Scientist: How does a small protein grip a surface where greasy isoleucines lie among polar and charged side chains? That is the problem at this site on a cAMP phosphodiesterase from Synechococcales, and the starting design is a three-helix minibinder of 73 residues.

Target sequence: MRPLLVASLLLSPLALPGRAEAAPATREDMTLYTRIAAINVCISRAAKVDFDTAVSIAGETIAQVLKGQHQGQIAQVGTQELSIDELRKGSINSAVIGAVDICPDEVPAEVKTKVQEAIQNNGGG

Starting binder: QSLFEEFSEEALYLIFRGHAYYLSEREKNGELTEDERKYLEEVRYFLDENSSEEKRKKLKKLFEKYAKKILNF

Structure prediction before any mutation:
């Protein structure tokens, strides 16, 4: 699968005209969104944005896409609408884990340790 | 390795529009550091909406600037 074709799906959520009934975010959507959240943090950190601020913004950005384009629904979770707070927490977690992978030097050591412990305790993260 | 090839112009736009919007909200509350304020001004400069072709070039430049800091040690 070509990365540019996957990224074209992201344009659709931002460019949708008016209101339309939206489908839950697919597994492919969530893979893309997680990747975007991770690089979002890394860019912010390279620009000297505080880490907590960086993950909050990256998580909020994806949470709003999920709310606005997918009615707060993620197919892997089910058809119930997740609250904005649930979407924020999940998106922040994804952004942190992704940042440890892409730009570990930009992540505080204690955060890296907690991610590693979470992976050990849960068989992956 | 160039991360730019993995992300569409639309994904970069989402990222930088998000930075501009949410840092502006924090600015209203007096919550930005000086580095964050400087970054916000730079992002606003590069998000000029006068032309989609020029906007695309500006976003690529901004992404390359910060991605090189991450990728090239």
């Amino acid at each position: 699968m070509r990365p540019l074709l996957v990224a074209s799906l992201l344009l659709s959520p931002l460019a949708l005209p008016g209101r339309a009934e939206a489908a839950p975010a697919t597994r492919e959507d969530m893979t893309l969104y997680t990747r975007i959240a991770a690089i979002n943090v890394c860019i912010s950190r390279a620009a000297k944005v505080d880490f907590d601020t960086a993950v909050s913004i990256a998580g909020e950005t994806i949470a709003q896409v999920l709310k606005g384009q997918h009615q707060g629904q993620i197919a892997q979770v089910g058809t119930q609408e997740l609250s904005i707070d649930e979407l924020r927490k999940g998106s922040i977690n994804s952004a942190v884990i992704g940042a440890v992978d892409i730009c570990p030097d930009e992540v505080p050591a204690e955060v890296k340790t907690k991610v590693q412990e979470a992976i050990q305790n849960n068989g992956g993260g | 390795q160039s991360l730019f090839e993995e992300f569409s112009e639309e994904a970069l736009y989402l990222i930088f529009r998000g930075h501009a919007y949410y840092l502006s909200e924090r600015e209203k509350n007096g919550e930005l550091t000086e580095d964050e304020r400087k970054y916000l001004e730079e992002v606003r400069y590069f998000l000029d909406e006068n032309s989609s072709e020029e906007k695309r070039k500006k976003l690529k430049k901004l992404f390359e600037k910060y991605a090189k800091k991450i990728l090239n040690f």

Colleague: Every structure and binding outcome here is a computational prediction, and none comes from an assay. Each trial is compared with the reference, meaning the best design so far.

Scientist: The first edit is Y to K at position 22, in binder helix 1, where the tyrosine lies against the target's I57 and E60. Is this variant a poorer binder than the reference?

Colleague: Yes, it is predicted to be far poorer, with no dependable bound arrangement. Lysine could in principle pair with E60, but that apparently cannot replace a broad ring covering I57.

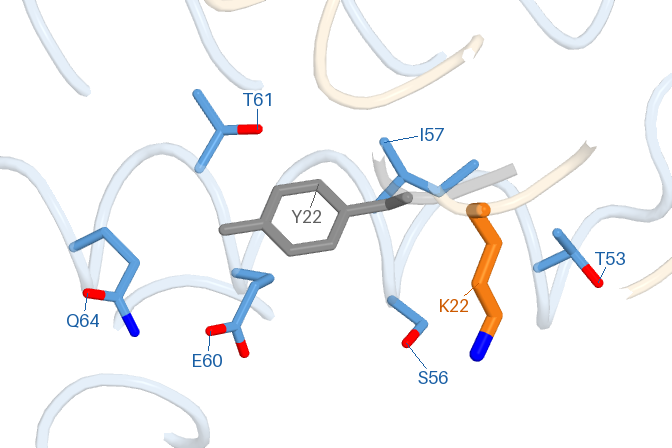
Y to K at position 22, with the old side chain gray, the new one orange, and target residues including I57 and E60 blue. Each close-up shows one of several predicted models, with close polar atoms joined by dashes; a bond that most other predictions lack is treated as absent in the text.

Scientist: In helix 3, Y66 touches the target's I43, A46 and A47. Does Y to F at position 66 outperform the reference?

Colleague: No, it underperforms badly in the prediction, and its placement becomes uncertain. Only the hydroxyl is removed, so that group seems to matter, although the contacts show no hydrogen bond to explain why.

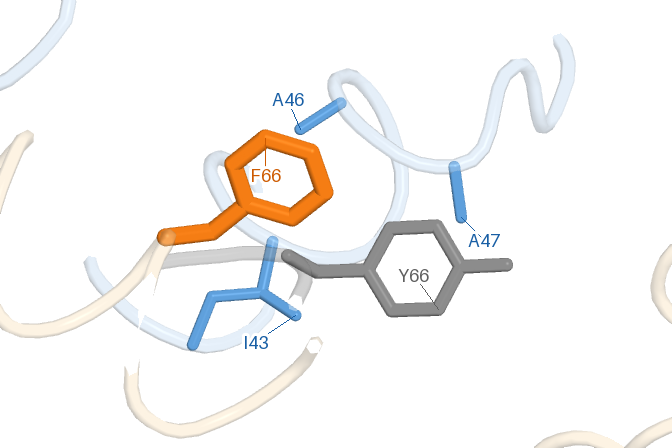
Y to F at position 66, beside target I43, A46 and A47.

Scientist: F7, in helix 1, rests on the target's R35, I36 and I39. Would F to L at position 7 make the binder better?

Colleague: Probably not; predicted binding looks about unchanged, so F7 stays. Leucine keeps only the I39 contact, which suggests that the ring's wider reach is dispensable.

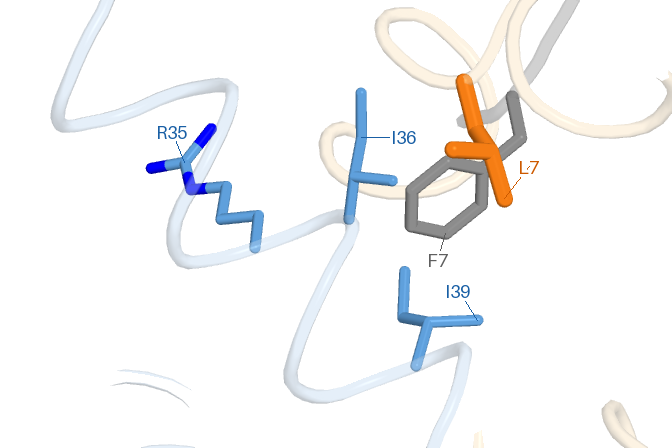
F to L at position 7, beside target R35, I36 and I39.

Scientist: Further along that helix, I15 meets the target's I36 and N40. Good or bad for binding: I to F at position 15?

Colleague: Very bad, as computed. No reliable pose emerges, perhaps because the rigid ring is too bulky for the space against the target helix.

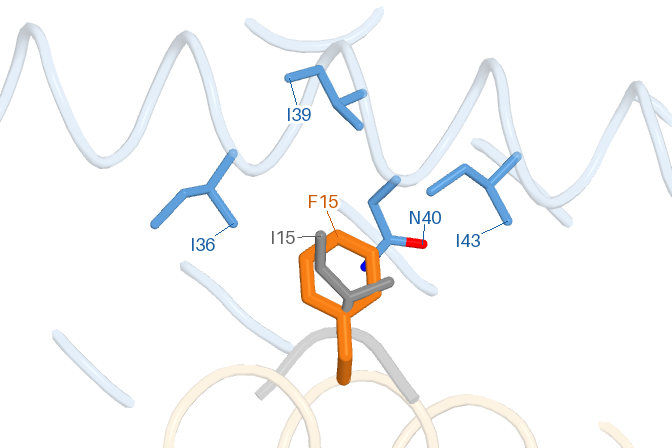
I to F at position 15, with target I36, I39, N40 and I43.

Scientist: L62, in helix 3, has no consistent contact with the target. Does L to I at position 62 give a poorer binder?

Colleague: No, a better one by prediction, and it becomes the reference. I62 makes no consistent contact either, but binder I70 gains target I39 and I102, and binder L71 forms a backbone hydrogen bond with I102. Meanwhile, binder F7 loses target R35 and I36, and binder H19 loses its hydrogen bond to target S44. Branching nearer the backbone may adjust how helix 3 sits.

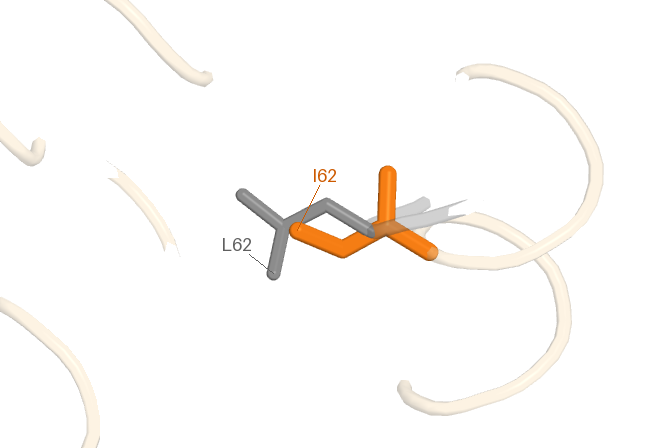
L to I at position 62, with no target residue close enough to draw.

Scientist: In helix 2, Y39 leans on the target's A47 and V49. Does Y to Q at position 39 outperform the new reference?

Colleague: No, it is expected to underperform by a wide margin, and it cannot be placed with confidence. A flexible polar amide is probably a poor substitute for a ring over these small hydrophobic residues.

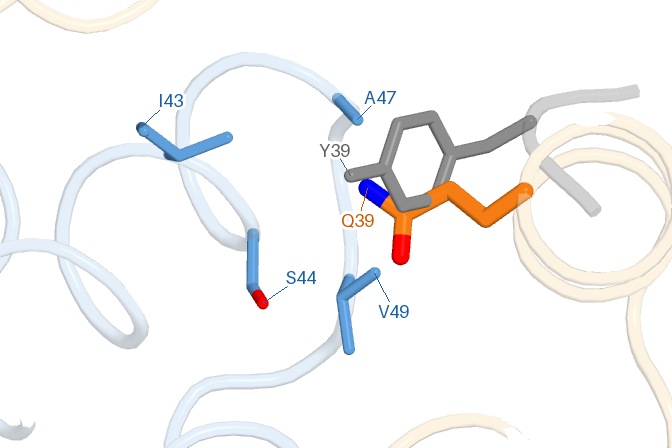
Y to Q at position 39, with target I43, S44, A47 and V49.

Scientist: H19, in helix 1, hydrogen-bonds to the target's N40 and sits against N40, I43 and S44. Would H to Y at position 19 make the binder better?

Colleague: Probably not; modelled binding looks far worse, with no trustworthy pose. The longer tyrosine may crowd the target and disrupt the bond to N40.

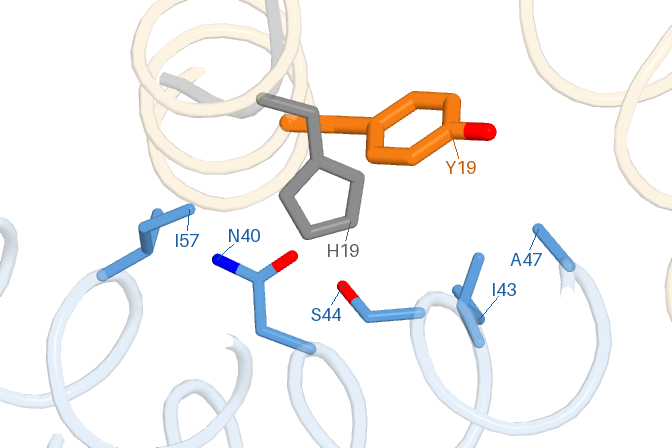
H to Y at position 19, near target N40, I43 and S44.

Scientist: Take the same histidine, with the same contacts. Good or bad for binding: H to S at position 19?

Colleague: Good, according to the prediction, and S19 is carried forward. Serine keeps the N40 hydrogen bond while giving up the ring's packing. The pose shifts, so that binder F7, L14 and I15 gain target L32, V65 and I39 respectively, while binder L23, R26 and Y66 lose target V49, T53 and A46. A smaller hydrogen-bonding group may let helix 1 settle more comfortably.

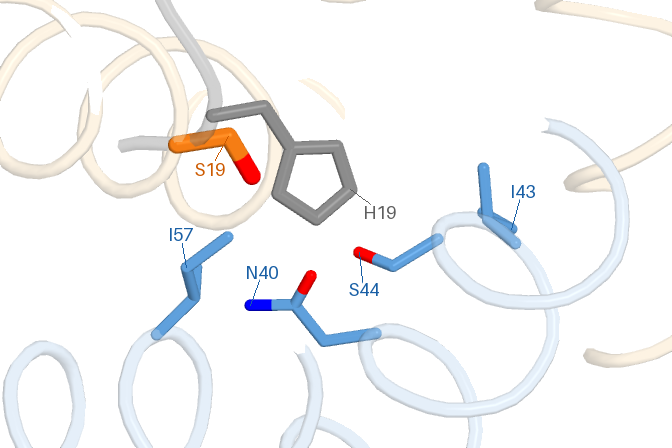
H to S at position 19, with target N40, I43, S44 and I57.

Scientist: Binder Y66 now touches the target's I39, C42, I43, I102 and C103. Does Y to S at position 66 give a poorer binder?

Colleague: Yes, a much poorer one in the model. Serine holds no lasting contact, and the binder moves. Its I70 gains target C42, but its F16 and I62 lose target I43, and its F63 loses target I39. Serine is probably too small to span the patch that tyrosine covers.

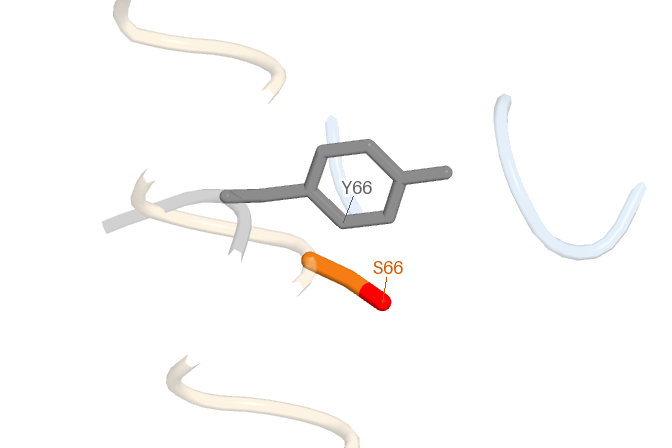
Y to S at position 66, with the old binder laid onto the new pose and no target residue close enough to draw.

Scientist: E36, in helix 2, contacts the target's V49 and hydrogen-bonds to its T53. Does E to Q at position 36 outperform the reference?

Colleague: No, they are predicted to perform alike, and E36 stays. Glutamine lies against T53 and hydrogen-bonds to both it and target D50, so the negative charge seems unnecessary.

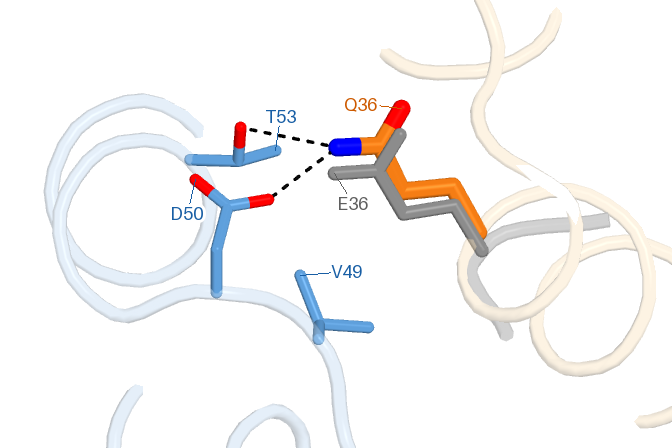
E to Q at position 36, beside target V49, D50 and T53.

Scientist: Binder I15 now nestles among the target's I36, I39, N40 and I43. Would I to L at position 15 improve things?

Colleague: Probably not; computed binding looks much the same, and I15 is retained. Leucine reaches the same residues, presumably because it matches isoleucine in size and greasiness.

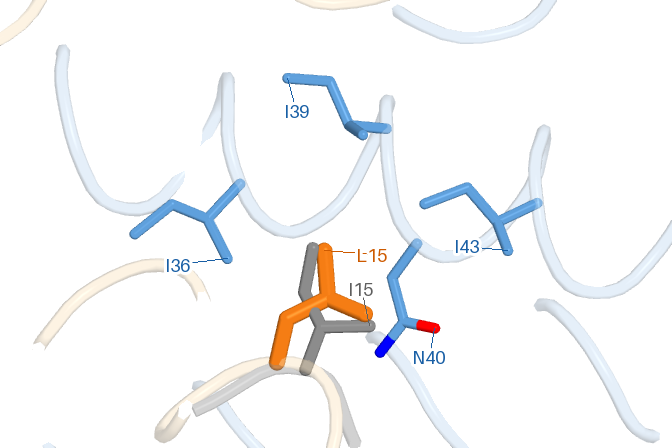
I to L at position 15, with target I36, I39, N40 and I43.

Scientist: Y13 is in helix 1 but makes no regular contact with the target. Good or bad for binding: Y to D at position 13?

Colleague: Good, the prediction says, and this becomes the reference. Aspartate makes no regular contact either, so the contacts don't explain the gain. An effect on the binder's own fold or charge is possible.

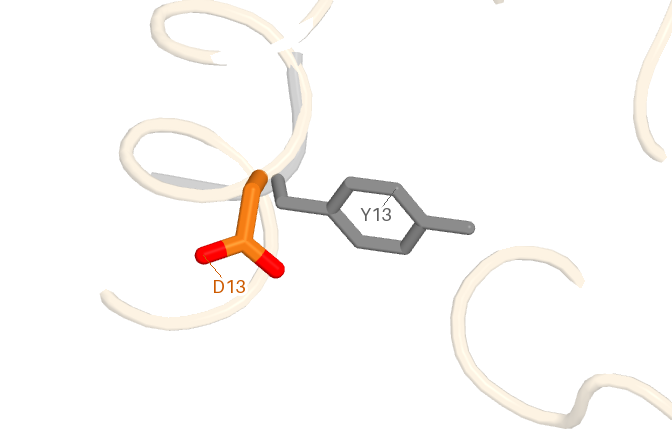
Y to D at position 13, with no target residue near enough to show.

Scientist: Binder I62 has by now come to touch the target's I43. Does I to V at position 62 give a poorer binder?

Colleague: No, an equivalent one as modelled, so I62 stays. Valine still reaches I43, though binder Y66 loses target I102. The shorter branched side chain appears sufficient.

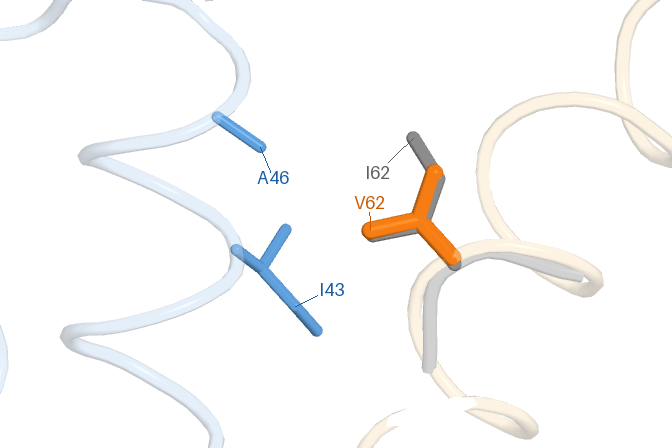
I to V at position 62, near target I43 and A46.

Scientist: Back at binder I15, against the target's I36, I39, N40 and I43, does I to Q at position 15 outperform the reference?

Colleague: No, it is predicted to underperform severely. Glutamine touches target I36, A37, N40, A58 and T61, hydrogen-bonding to N40 and the backbone of A58. In the altered pose, binder Y66 gains target I43, but binder F7 loses target R35, I36 and I39. The new hydrogen bonds apparently cannot repay the lost hydrophobic packing.

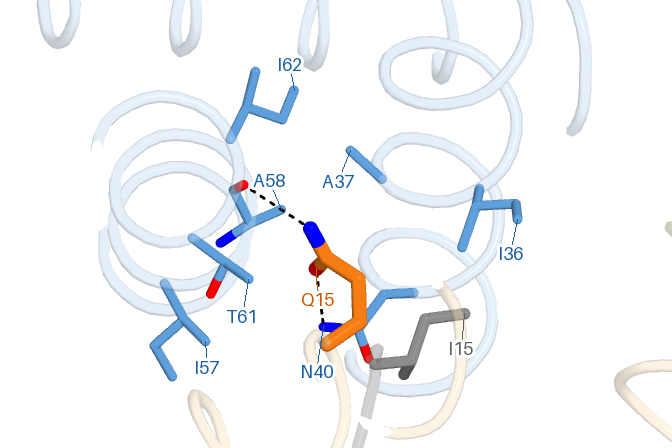
I to Q at position 15, with target residues including I36, N40, A58 and T61.

Scientist: Binder E36 still meets the target's V49 and T53. Would E to G at position 36 make the binder better?

Colleague: Probably not; it looks far worse in the prediction. Glycine only grazes V49, and the T53 hydrogen bond is gone. The binder shifts: its Y66 gains target I43, while its I15, Y39 and I62 lose target I39, S44 and I43 respectively. Besides removing an anchor, glycine may loosen helix 2.

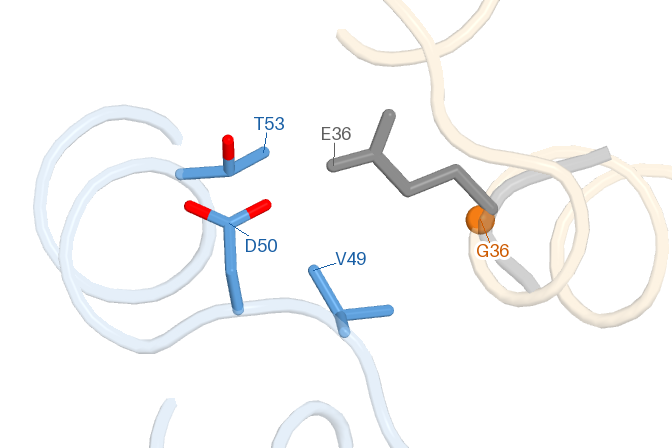
E to G at position 36, beside target V49, D50 and T53.

Scientist: The small A11, in helix 1, sits on the target's I36. Good or bad for binding: A to F at position 11?

Colleague: Bad, by the computed comparison. Phenylalanine keeps I36 and adds target L32, but binder F7 loses target R35, I36 and I39. The new ring may displace its neighbour one helical turn away, even from the I39 contact that leucine at position 7 preserves.

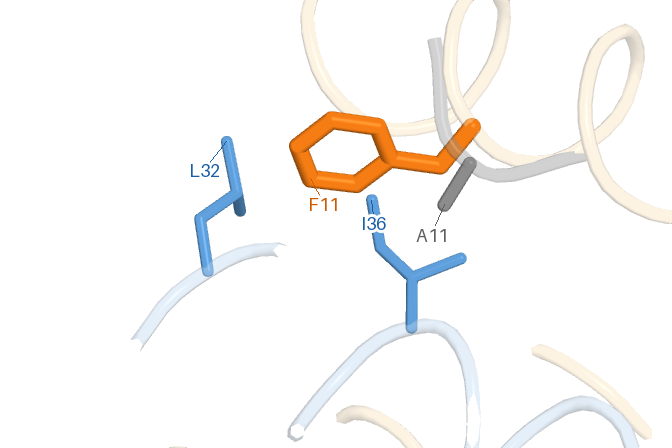
A to F at position 11, beside target L32 and I36.

Scientist: Binder Y66 currently covers the target's I39, C42, I102 and C103. Does Y to L at position 66 give a poorer binder?

Colleague: Yes, predicted binding is far poorer. Leucine touches target C42 and I43 in a changed pose. Binder F16 loses I43, binder L71 loses target R35, and binder S19 no longer bonds to target N40. Taken with phenylalanine and serine, this suggests that the position needs both ring and hydroxyl.

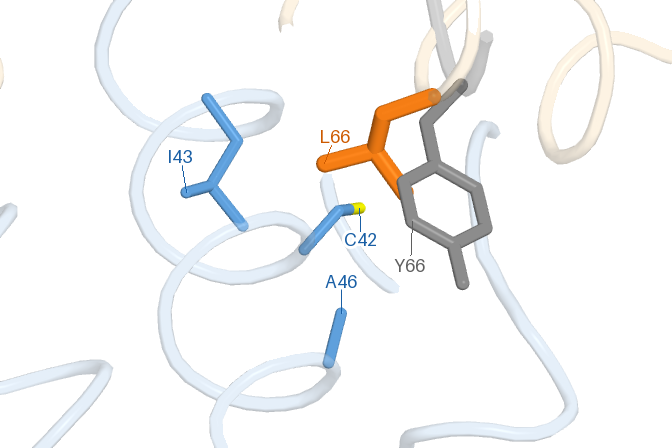
Y to L at position 66, with the old binder laid onto the new pose, near target C42, I43 and A46.

Scientist: I70, in helix 3, contacts the target's R35, I39 and I102. Does I to V at position 70 outperform the reference?

Colleague: No, they perform alike in the model, and I70 stays. Valine keeps the same partners, so the extra carbon seems to add little.

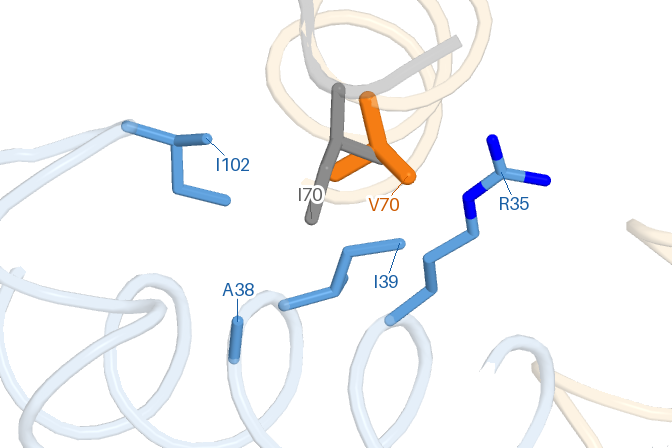
I to V at position 70, with target R35, A38, I39 and I102.

Scientist: Which design is best overall?

Colleague: The one combining L to I at position 62, H to S at position 19 and Y to D at position 13. It is predicted to bind far better than the start, with a confidently modelled interface.

Final binder: QSLFEEFSEEALDLIFRGSAYYLSEREKNGELTEDERKYLEEVRYFLDENSSEEKRKKLKKIFEKYAKKILNF

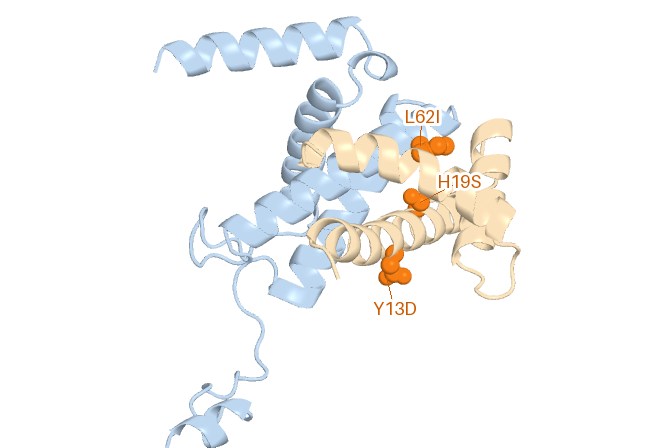
The final complex, with the target pale blue, the binder pale orange, and side chains that differ from the start as orange spheres.

Scientist: So what does this target want from a binder?

Colleague: The predictions favor hydrophobic cover over the target's I36, I39 and I43. On binder helix 1, that means isoleucine or leucine at 15, phenylalanine or leucine at 7, and a small alanine at 11. Alongside these, they favor serine at 19 to hydrogen-bond with target N40, and tyrosine at 22 over target I57.

On helix 2, they favor tyrosine at 39 against target A47 and V49, and glutamate or glutamine at 36 to reach target T53. On helix 3, they favor tyrosine at 66, near target C42 and I102, with isoleucine or valine at 62 and 70. Away from the interface, aspartate is preferred to tyrosine at 13, for unclear reasons.

The edits to avoid, on these predictions, are bulky rings at 11, 15 or 19, glutamine at 15, glycine at 36, and giving up the tyrosines at 22, 39 or 66.